# Mutating a minibinder against a CHRD domain-containing protein

The starting design is a 63-residue minibinder with four strands and a helix, set against the strands and loops of its target, a CHRD domain-containing protein from unclassified Acidobacteriota. Every structure and every effect on binding described here is computed, not measured.

Target sequence, possibly one domain of the protein: MKRIAALTCAAALLGGCGSSPTTPTNTQPNTIVFTAQLSAANEVPPITNADANARGTATITFNLTRDAAGTITAATVNFVYNLNGFPAGALIRLSHIHEGAAGVAGGVRIDTGLTPATAITLADGTATNVTFSNVSVKPEDLQLVVAIIANPSNYYFNVHSALNPSGAVRGQLVKQ

Starting design: MLVYKKKIISKSNIRNFVKIYKLKSGKYKLIILQEKNDLLYIDEEWEFDTFGEAKKYVKQFFK

Modelled complex:
């Protein structure tokens, strides 16, 4: 029920809006979501072997703890991704956030925790909702979280296959 | 034939082992291994026409 009557803006000449509610500035969210559109064509160099038609999507969620000043004091990351267009039987062995702008290959910054020992077989060349939850960011690496939030296009999500150990599908991070 | 090997600790404190092999074709294969829980995983594998190109990639990769 929105009764604007006298909503205080008329009172702004009247002073009603002048006494702004002391709503805390809630401009520092504790949950930040990134997406990445994954493709073999985005790899550096582009994939030309049997993984060449591979694609996917990733949703990467940062869960932040902040002190009273708003400084990030802890972070965990949730990864959920979907893959399609791989050859039947493709083996997915690693997945990471890497540092690198589009067209640039760079180093691992955040590891999902997938290992060759826990590799995923894509029986029909697809996977839905591949999930890695509560991946902790070490305290000494919290500045990396700040950097990713500030410039997500300098980072990409990369999924590595047995056929393409350097990466089969990649996509730059886009903040939602 | 292995012609270059180096241990590099990334900005994220991940231990990496870089190896470059000279192939019979005259090209160079670069492998970058990531260490996790005392196990090694191939993170990057590339082939280059020259050793200098492979080294330039390594420099950019760890920049």
């Amino acid at each position: 029920m929105k009764r604007i009557a006298a909503l205080t803006c008329a009172a702004a000449l009247l002073g009603g809006c002048g006494s702004s509610p002391t709503t805390p500035t809630n401009t520092q969210p504790n949950t930040i979501v990134f997406t990445a559109q994954l493709s073999a064509a985005n790899e550096v160099p582009p994939i030309t072997n049997a993984d060449a038609n591979a694609r996917g999507t990733a949703t990467i969620t940062f869960n932040l703890t902040r002190d009273a000043a708003g400084t990030i004091t802890a972070a965990t990351v949730n990864f959920v991704y979907n893959l399609n267009g791989f050859p039947a039987g493709a083996l997915i062995r690693l997945s990471h956030i890497h540092e690198g702008a589009a067209g640039v290959a760079g180093g691992v910054r955040i590891d999902t925790g997938l290992t060759p020992a826990t590799a995923i077989t894509l029986a029909d060349g697809t996977a839905t909702n591949v999930t890695f939850s509560n991946v902790s960011v070490k305290p000494e690496d919290l500045q990396l979280v700040v950097a990713i939030i500030a410039n997500p296009s300098n980072y990409y999500f990369n999924v590595h296959s047995a056929l393409n150990p350097s990466g089969a599908v990649r996509g730059q991070l886009v903040k939602q | 034939m292995l012609v270059y090997k180096k241990k590099i600790i990334s900005k994220s404190n991940i231990r990496n082992f870089v190896k470059i092999y000279k192939l019979k074709s005259g090209k160079y294969k670069l492998i970058i291994l990531q260490e996790k829980n005392d196990l090694l995983y191939i993170d990057e594998e590339w082939e280059f026409d020259t050793f200098g190109e492979a080294k330039k990639y390594v420099k950019q990769f760890f920049k």

The binder's Lys11, Ser12 and Ile14 meet target Val108 and Arg109, while its helix lays Tyr57, Gln60 and Phe61 along the target loop from Val104 to Gly107. On the binder's third strand, Gln34 and Lys36 reach target Asp111. Its fourth strand runs from Tyr41, beside target Leu94, past target His160 and Ser166 to Trp46, beside target Pro45.

## Trial 1: S10I and D43L

Binder Ser10 grazes target Val108, and binder Asp43 makes a backbone hydrogen bond to target His160. Do S10I and D43L together sacrifice binding strength?

Yes, predicted strength falls, and the starting design stays. The variant cannot be placed reliably on the target. Both positions become hydrophobic at once, so neither can be singled out.

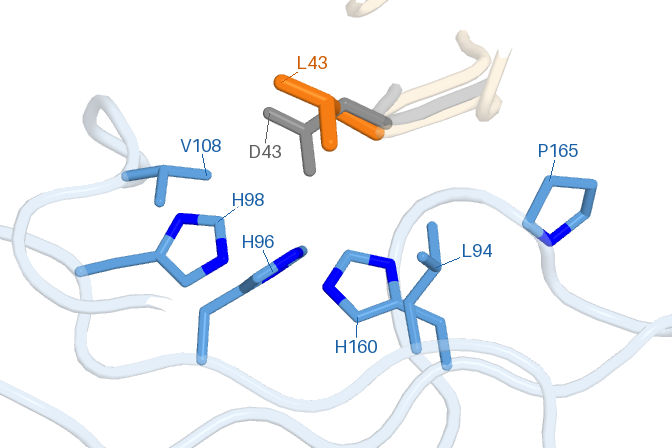
D43L, with the variant laid onto the earlier pose, showing the old side chain in gray, the new in orange and target residues including His96, His98 and His160 in blue. Only one of the repeated predictions is pictured each time, with dashes for its possible hydrogen bonds; the discussion ignores those that don't recur across predictions.

## Trial 2: Q34Y

Binder Gln34 hydrogen-bonds to target His96 and Asp111. Does Q34Y compromise binding relative to the best design so far?

No, predicted binding is about the same, and the mutation is not carried forward. Tyrosine keeps those hydrogen bonds and rests against target His96, Val108 and Asp111, but the added contact brings no clear gain here.

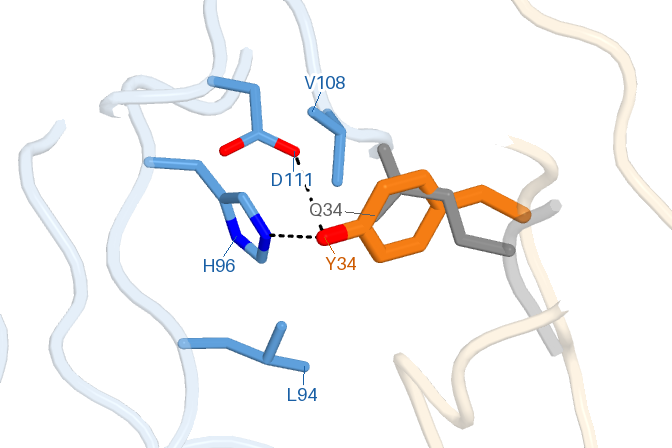
Q34Y beside target Leu94, His96, Val108 and Asp111.

## Trial 3: W46V

Binder Trp46 lies against target Val44, Pro45 and Ser166. Would the W46V variant be preferred for engaging the target?

Yes, it is predicted to bind better, and W46V is kept. Valine touches only target Pro45, while binder Phe61 gains contact with target Ala105. A small, branched side chain suits a strand and may let the binder settle more comfortably than a bulky indole does.

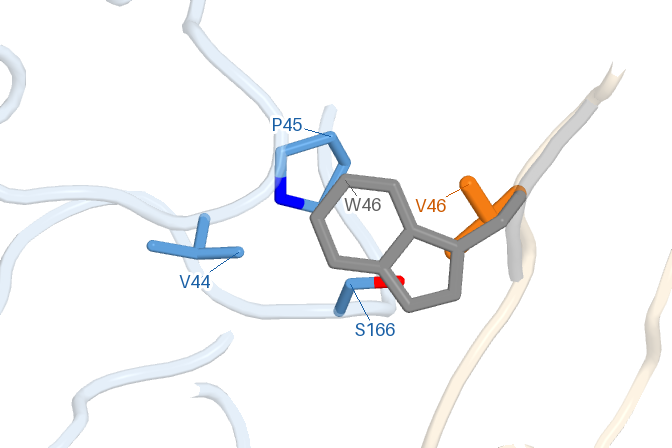
W46V beside target Val44, Pro45 and Ser166.

## Trial 4: D43L and Q60Y

Binder Asp43 now only skims a target patch that includes His96, His98 and His160, and binder Gln60 leans on target Val104. Could D43L with Q60Y weaken the interaction?

Yes, the pair is expected to weaken it greatly and is dropped. No dependable bound arrangement emerges. D43L has appeared in both losing pairs, hinting that leucine suits this histidine-rich patch poorly, though it has not been isolated.

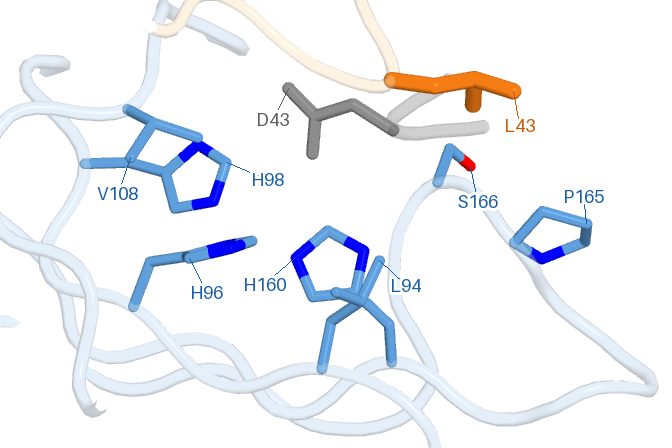
D43L near target His96, His98, His160 and Ser166.

## Trial 5: K11D

Binder Lys11, in a loop, forms a salt bridge with target Glu99 and lies against target Arg109 despite their like charges. Does K11D sacrifice binding strength?

Yes, the predicted loss is large, so Lys11 stays. The variant has no well-defined position on the target. Aspartate might seem a good partner for Arg109, but it probably turns the attraction to Glu99 into repulsion.

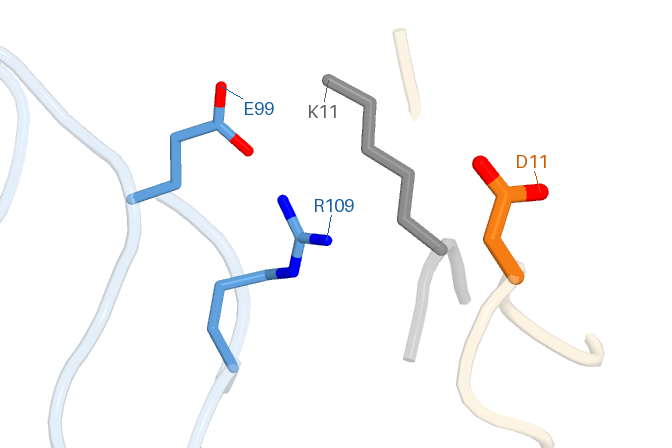
K11D, overlaid on the earlier pose, with target Glu99 and Arg109.

## Trial 6: S12R and K36F

Binder Ser12 hydrogen-bonds to target Arg109, including its backbone. Binder Lys36 forms a salt bridge with target Asp111 and a hydrogen bond to the backbone of target Leu114. Do S12R and K36F compromise binding relative to the best design so far?

Yes, modelled binding suffers badly, and neither is kept. No trustworthy complex results. Arginine may crowd and repel Arg109, and phenylalanine cannot form a salt bridge, so either mutation could be responsible.

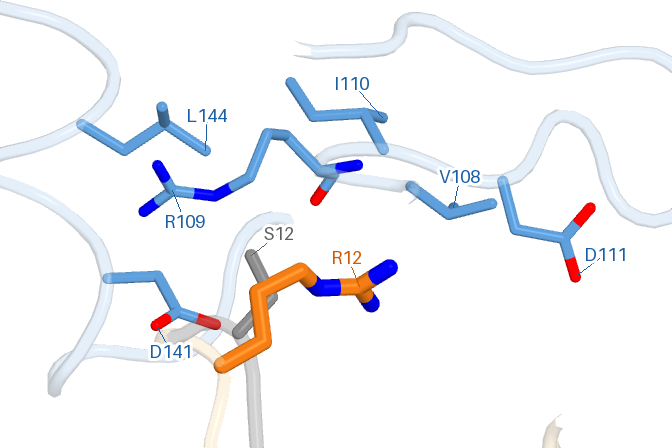
S12R near target Val108, Arg109, Asp111 and Asp141.

## Trial 7: F61H

Binder Phe61, on the helix, covers target Ala105, Gly106 and Gly107, and its backbone hydrogen-bonds to that of Gly107. Would the F61H variant be preferred for engaging the target?

No, the best design so far is predicted to bind far better and is retained. The variant's placement is uncertain. Glycines leave the target's backbone open to a flat, nonpolar ring, and the smaller, more polar histidine probably covers it less well.

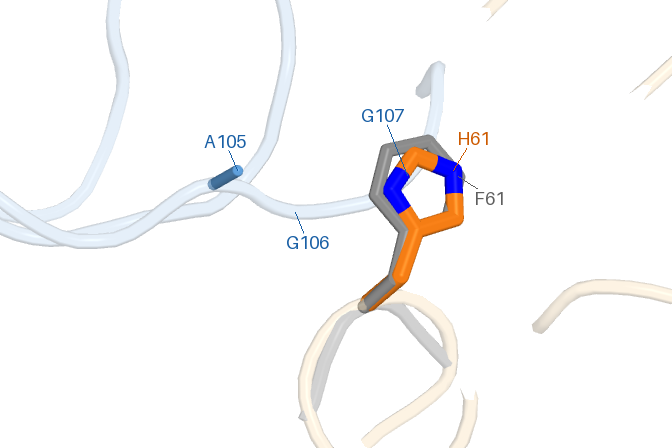
F61H, overlaid on the earlier pose, with target Ala105, Gly106 and Gly107.

## Trial 8: F61T

Binder Phe61 still spans the target loop from Ala105 to Gly107. Could F61T weaken the interaction?

Yes, it is expected to weaken it severely, and Phe61 stays. Again no reliable pose is found. Threonine is probably too short to replace the ring, and its branching close to the backbone is generally unfavorable in a helix.

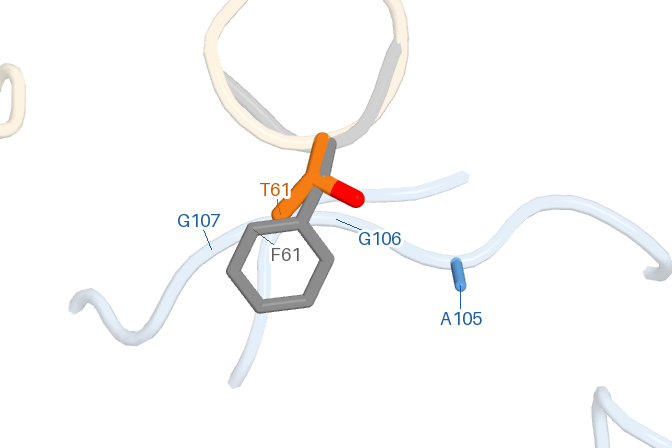
F61T, overlaid on the earlier pose, with target Ala105, Gly106 and Gly107.

## Trial 9: S12N and E44H

Binder Ser12 touches and hydrogen-bonds to target Arg109, and binder Glu44, on the fourth strand, does the same with target Ser166. Do S12N and E44H sacrifice binding strength?

No, predicted strength improves greatly, and both are carried forward. Asn12 hydrogen-bonds to the backbone of target Val108 as well as that of Arg109. His44 rests on Ser166 without the hydrogen bond, and binder Tyr57 loses contact with target Ala105. The asparagine amide may hold the target loop better, and histidine may fit its site better than glutamate, but the credit cannot be divided.

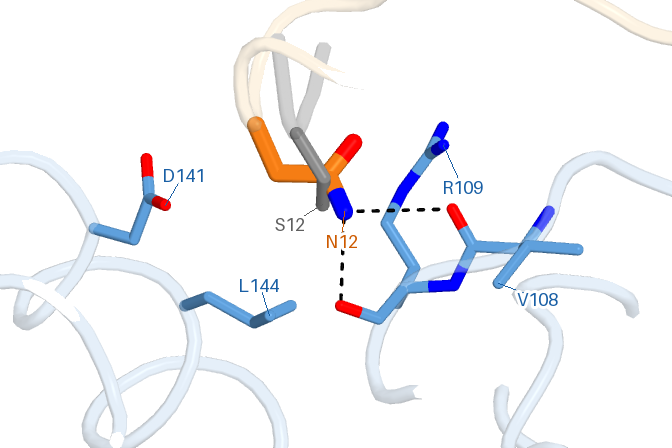
S12N beside target Val108, Arg109 and Asp141.

## Trial 10: S25N

Binder Ser25 sits in a loop with no lasting contact with the target. Does S25N compromise binding relative to the best design so far?

No, the two roughly match in predicted binding, and Ser25 stays. Asparagine does not engage the target either, which likely explains why this polar swap matters little.

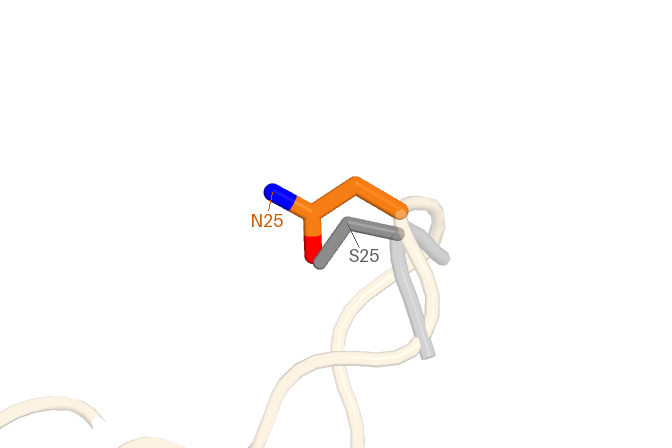
S25N, with no target residue near enough to draw.

## Trial 11: H44I

Binder His44 rests against target Ser166. Would the H44I variant be preferred for engaging the target?

No, the design with histidine is predicted to bind much better and remains the best so far. Isoleucine still touches Ser166, but binder Ile42 loses contact with target Pro165 while binder Tyr57 regains target Ala105. The branched, nonpolar side chain may shift how the binder sits.

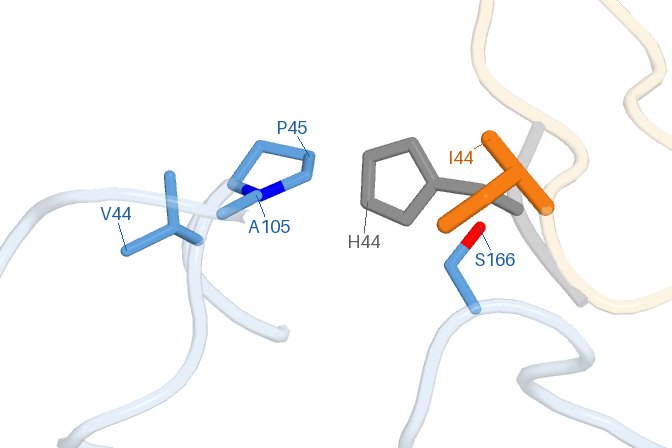
H44I among target Val44, Pro45, Ala105 and Ser166.

## Trial 12: N12S and Q34P

Binder Asn12 hydrogen-bonds to the target backbone at Val108 and Arg109, and binder Gln34 to target His96 and Asp111. Could N12S with Q34P weaken the interaction?

Yes, a large weakening is predicted, and both are discarded. The variant finds no convincing pose. Earlier designs sat on the target with Ser12, so suspicion leans toward proline, which disrupts strands and cannot replace glutamine's hydrogen bonds. The pair does not prove this.

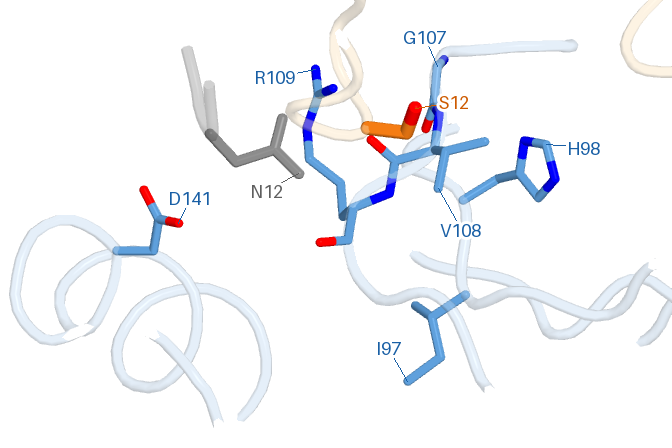
N12S, overlaid on the earlier pose, with target Gly107, Val108 and Arg109.

## Trial 13: D43Y and F61Y

Binder Asp43 lightly brushes the target patch around His96 and His160, while binder Phe61 covers target Ala105 to Gly107. Do D43Y and F61Y sacrifice binding strength?

Yes, predicted strength drops steeply, and neither is adopted. The complex is too uncertain to read contacts from. A large ring at position 43 may crowd the histidines, or the added hydroxyl at position 61 may disturb the fit against the loop.

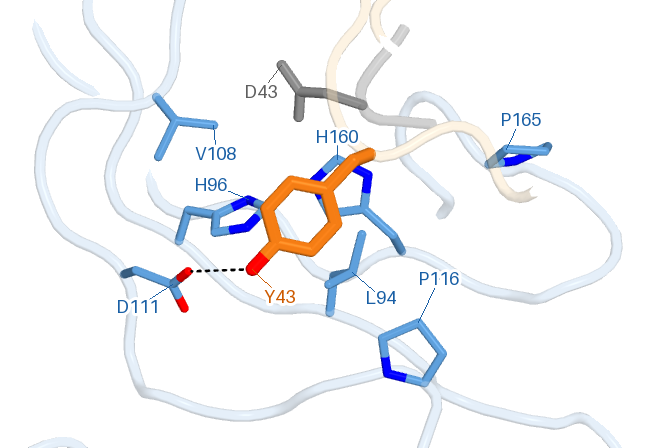
D43Y near target Leu94, His96, His160 and Pro165.

## Trial 14: K11R

Binder Lys11 pairs with target Glu99 and lies along target Arg109. Does K11R compromise binding relative to the best design so far?

No, computed binding is about equal, and Lys11 is retained. Arginine keeps the salt bridge and stays near Arg109, though no longer packed against it. Set beside K11D, this suggests that positive charge matters more here than exact shape.

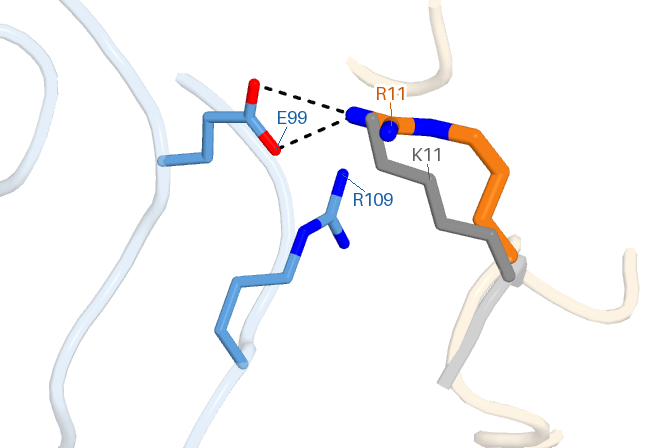
K11R with target Glu99 and Arg109.

## Trial 15: N13K

Binder Asn13, on the second strand, makes only glancing contact with target Glu140 and Asp141. Would the N13K variant be preferred for engaging the target?

No, it is predicted to bind far worse, so Asn13 stays. Lysine forms no stable contact with either acid. Binder Asn12 also loses its hydrogen bond to the backbone of target Arg109, binder Ile14 leaves target Val108, and binder Gln34 loses its bond to target His96. Asn13 may therefore help shape the binder so that other residues can reach their partners.

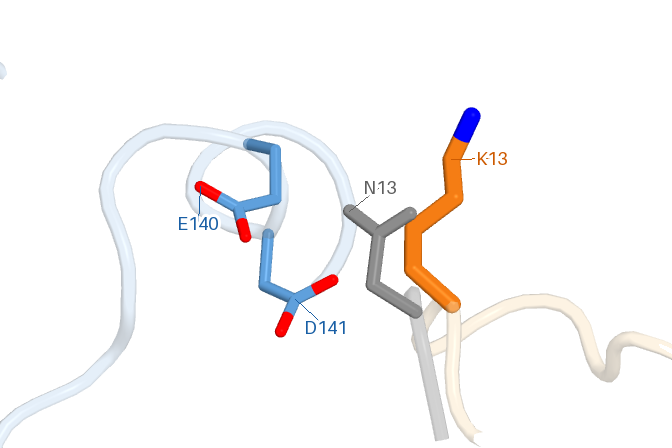
N13K near target Glu140 and Asp141.

## Trial 16: H44N

Binder His44 still sits against target Ser166. Could H44N weaken the interaction?

Yes, it is expected to weaken it sharply, and His44 stays. Asparagine keeps the Ser166 contact, but binder Gln34 loses its hydrogen bond to target Asp111, and binder Tyr57 returns to target Ala105. That Tyr57 contact accompanies glutamate, isoleucine and asparagine at position 44, suggesting that the histidine ring seats the binder differently in a way polarity alone cannot.

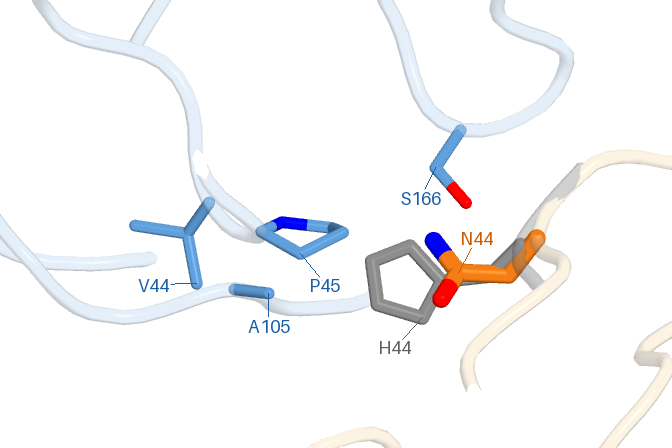
H44N among target Val44, Pro45, Ala105 and Ser166.

## Trial 17: F61Y

Binder Phe61 lies across target Ala105, Gly106 and Gly107. Does F61Y on its own sacrifice binding strength?

Yes, predicted strength declines, and Phe61 is kept. Tyrosine preserves the contacts and adds a hydrogen bond to the backbone of Gly106, so the contacts do not explain the loss. Stripping water from the hydroxyl may cost more than the bond repays. The steeper drop in trial 13 suggests that D43Y added harm there.

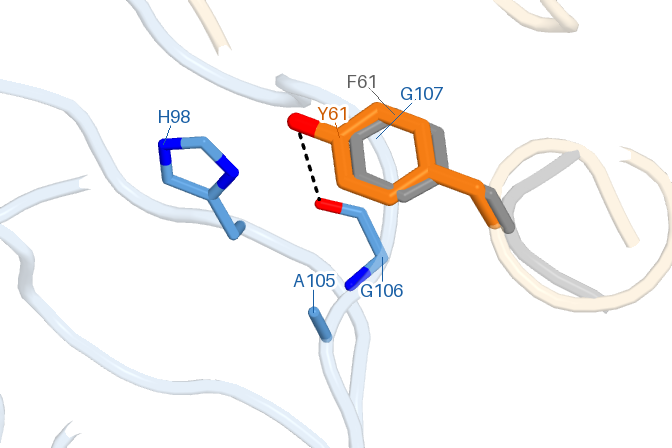
F61Y beside target His98, Ala105, Gly106 and Gly107.

## Trial 18: Q34Y

Binder Gln34 still hydrogen-bonds to target His96 and Asp111, now in a design carrying W46V, S12N and E44H. Does Q34Y compromise binding relative to this design?

No, it is a predicted improvement and is carried forward. Tyr34 keeps those hydrogen bonds and lays its ring against target His96 and Val108. Binder Lys36 gains packing against Asp111 but loses its bond to the backbone of target Leu114, and binder Phe61 loses its backbone bond to target Gly107. The same mutation was neutral in trial 2, so the ring's benefit seems to depend on the intervening changes.

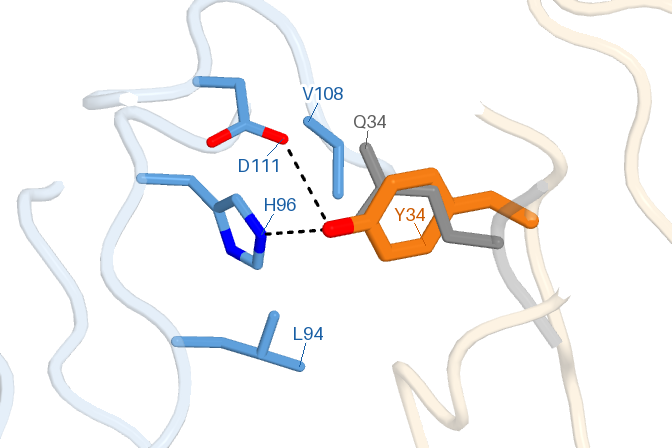
Q34Y beside target Leu94, His96, Val108 and Asp111.

## Trial 19: Y41S

Binder Tyr41, on the fourth strand, nestles against target Leu94, Thr115 and Pro116. Would the Y41S variant be preferred for engaging the target?

No, the best design so far is predicted to bind far better, and Tyr41 stays. The variant cannot be positioned with confidence. Serine retains a hydroxyl but lacks the ring, probably leaving this largely nonpolar patch uncovered.

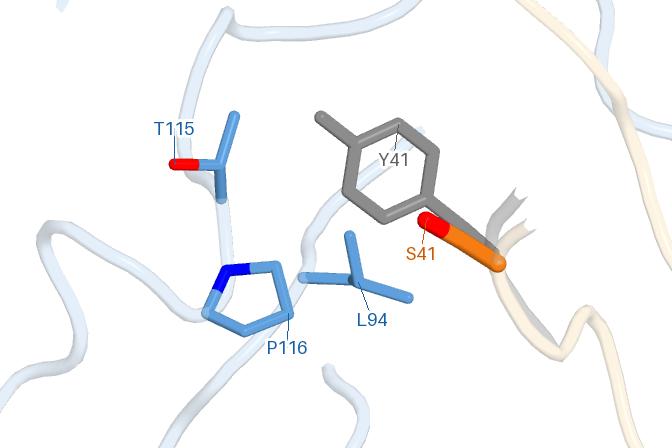
Y41S, overlaid on the earlier pose, with target Leu94, Thr115 and Pro116.

## The final design

The best design overall carries S12N, Q34Y, E44H and W46V. It is predicted to bind far better than the start, and its interface is modelled with confidence.

Final sequence: MLVYKKKIISKNNIRNFVKIYKLKSGKYKLIILYEKNDLLYIDHEVEFDTFGEAKKYVKQFFK

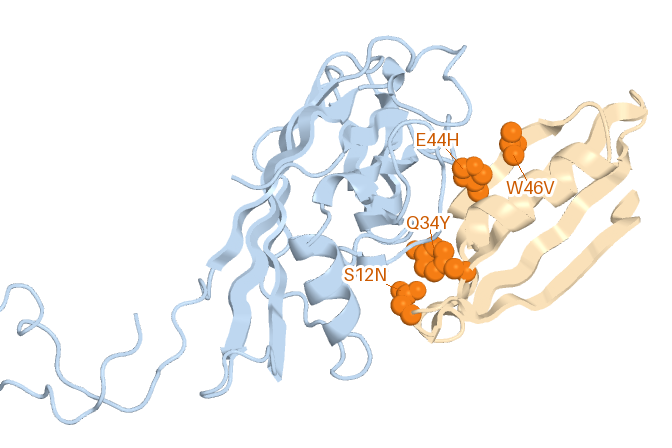
The final complex, with the target in pale blue, the binder in pale orange and the side chains that differ from the start as orange spheres.

## What this target wants from a binder

Around the target's Glu99 and its loop from Val104 to Arg109, the predictions favor a positive side chain at binder position 11 and a nonpolar phenylalanine ring at 61 over the glycines. They also favor Asn12, which bonds to the loop's backbone, although its gain is seen only together with binder His44. Binder Asn13 appears to support this region indirectly. Binder Ile14 and Gln60 add packing, but neither is tested alone.

Along the binder's third and fourth strands, the predictions favor tyrosine at 34, once the other kept mutations are present, to combine packing with hydrogen bonds to target His96 and Asp111. Binder Lys36 supplies a salt bridge to that same aspartate. They also favor the tyrosine ring at 41 against target Leu94 and Pro116, histidine at 44 against target Ser166, and a compact valine at 46 against target Pro45.

The predictions disfavor aspartate at binder position 11, lysine at 13, serine at 41, isoleucine or asparagine at 44, and histidine, threonine or tyrosine at 61. On the weaker evidence of paired mutations, they also argue against arginine at 12, proline at 34, phenylalanine at 36, and leucine or tyrosine in place of the small, polar Asp43.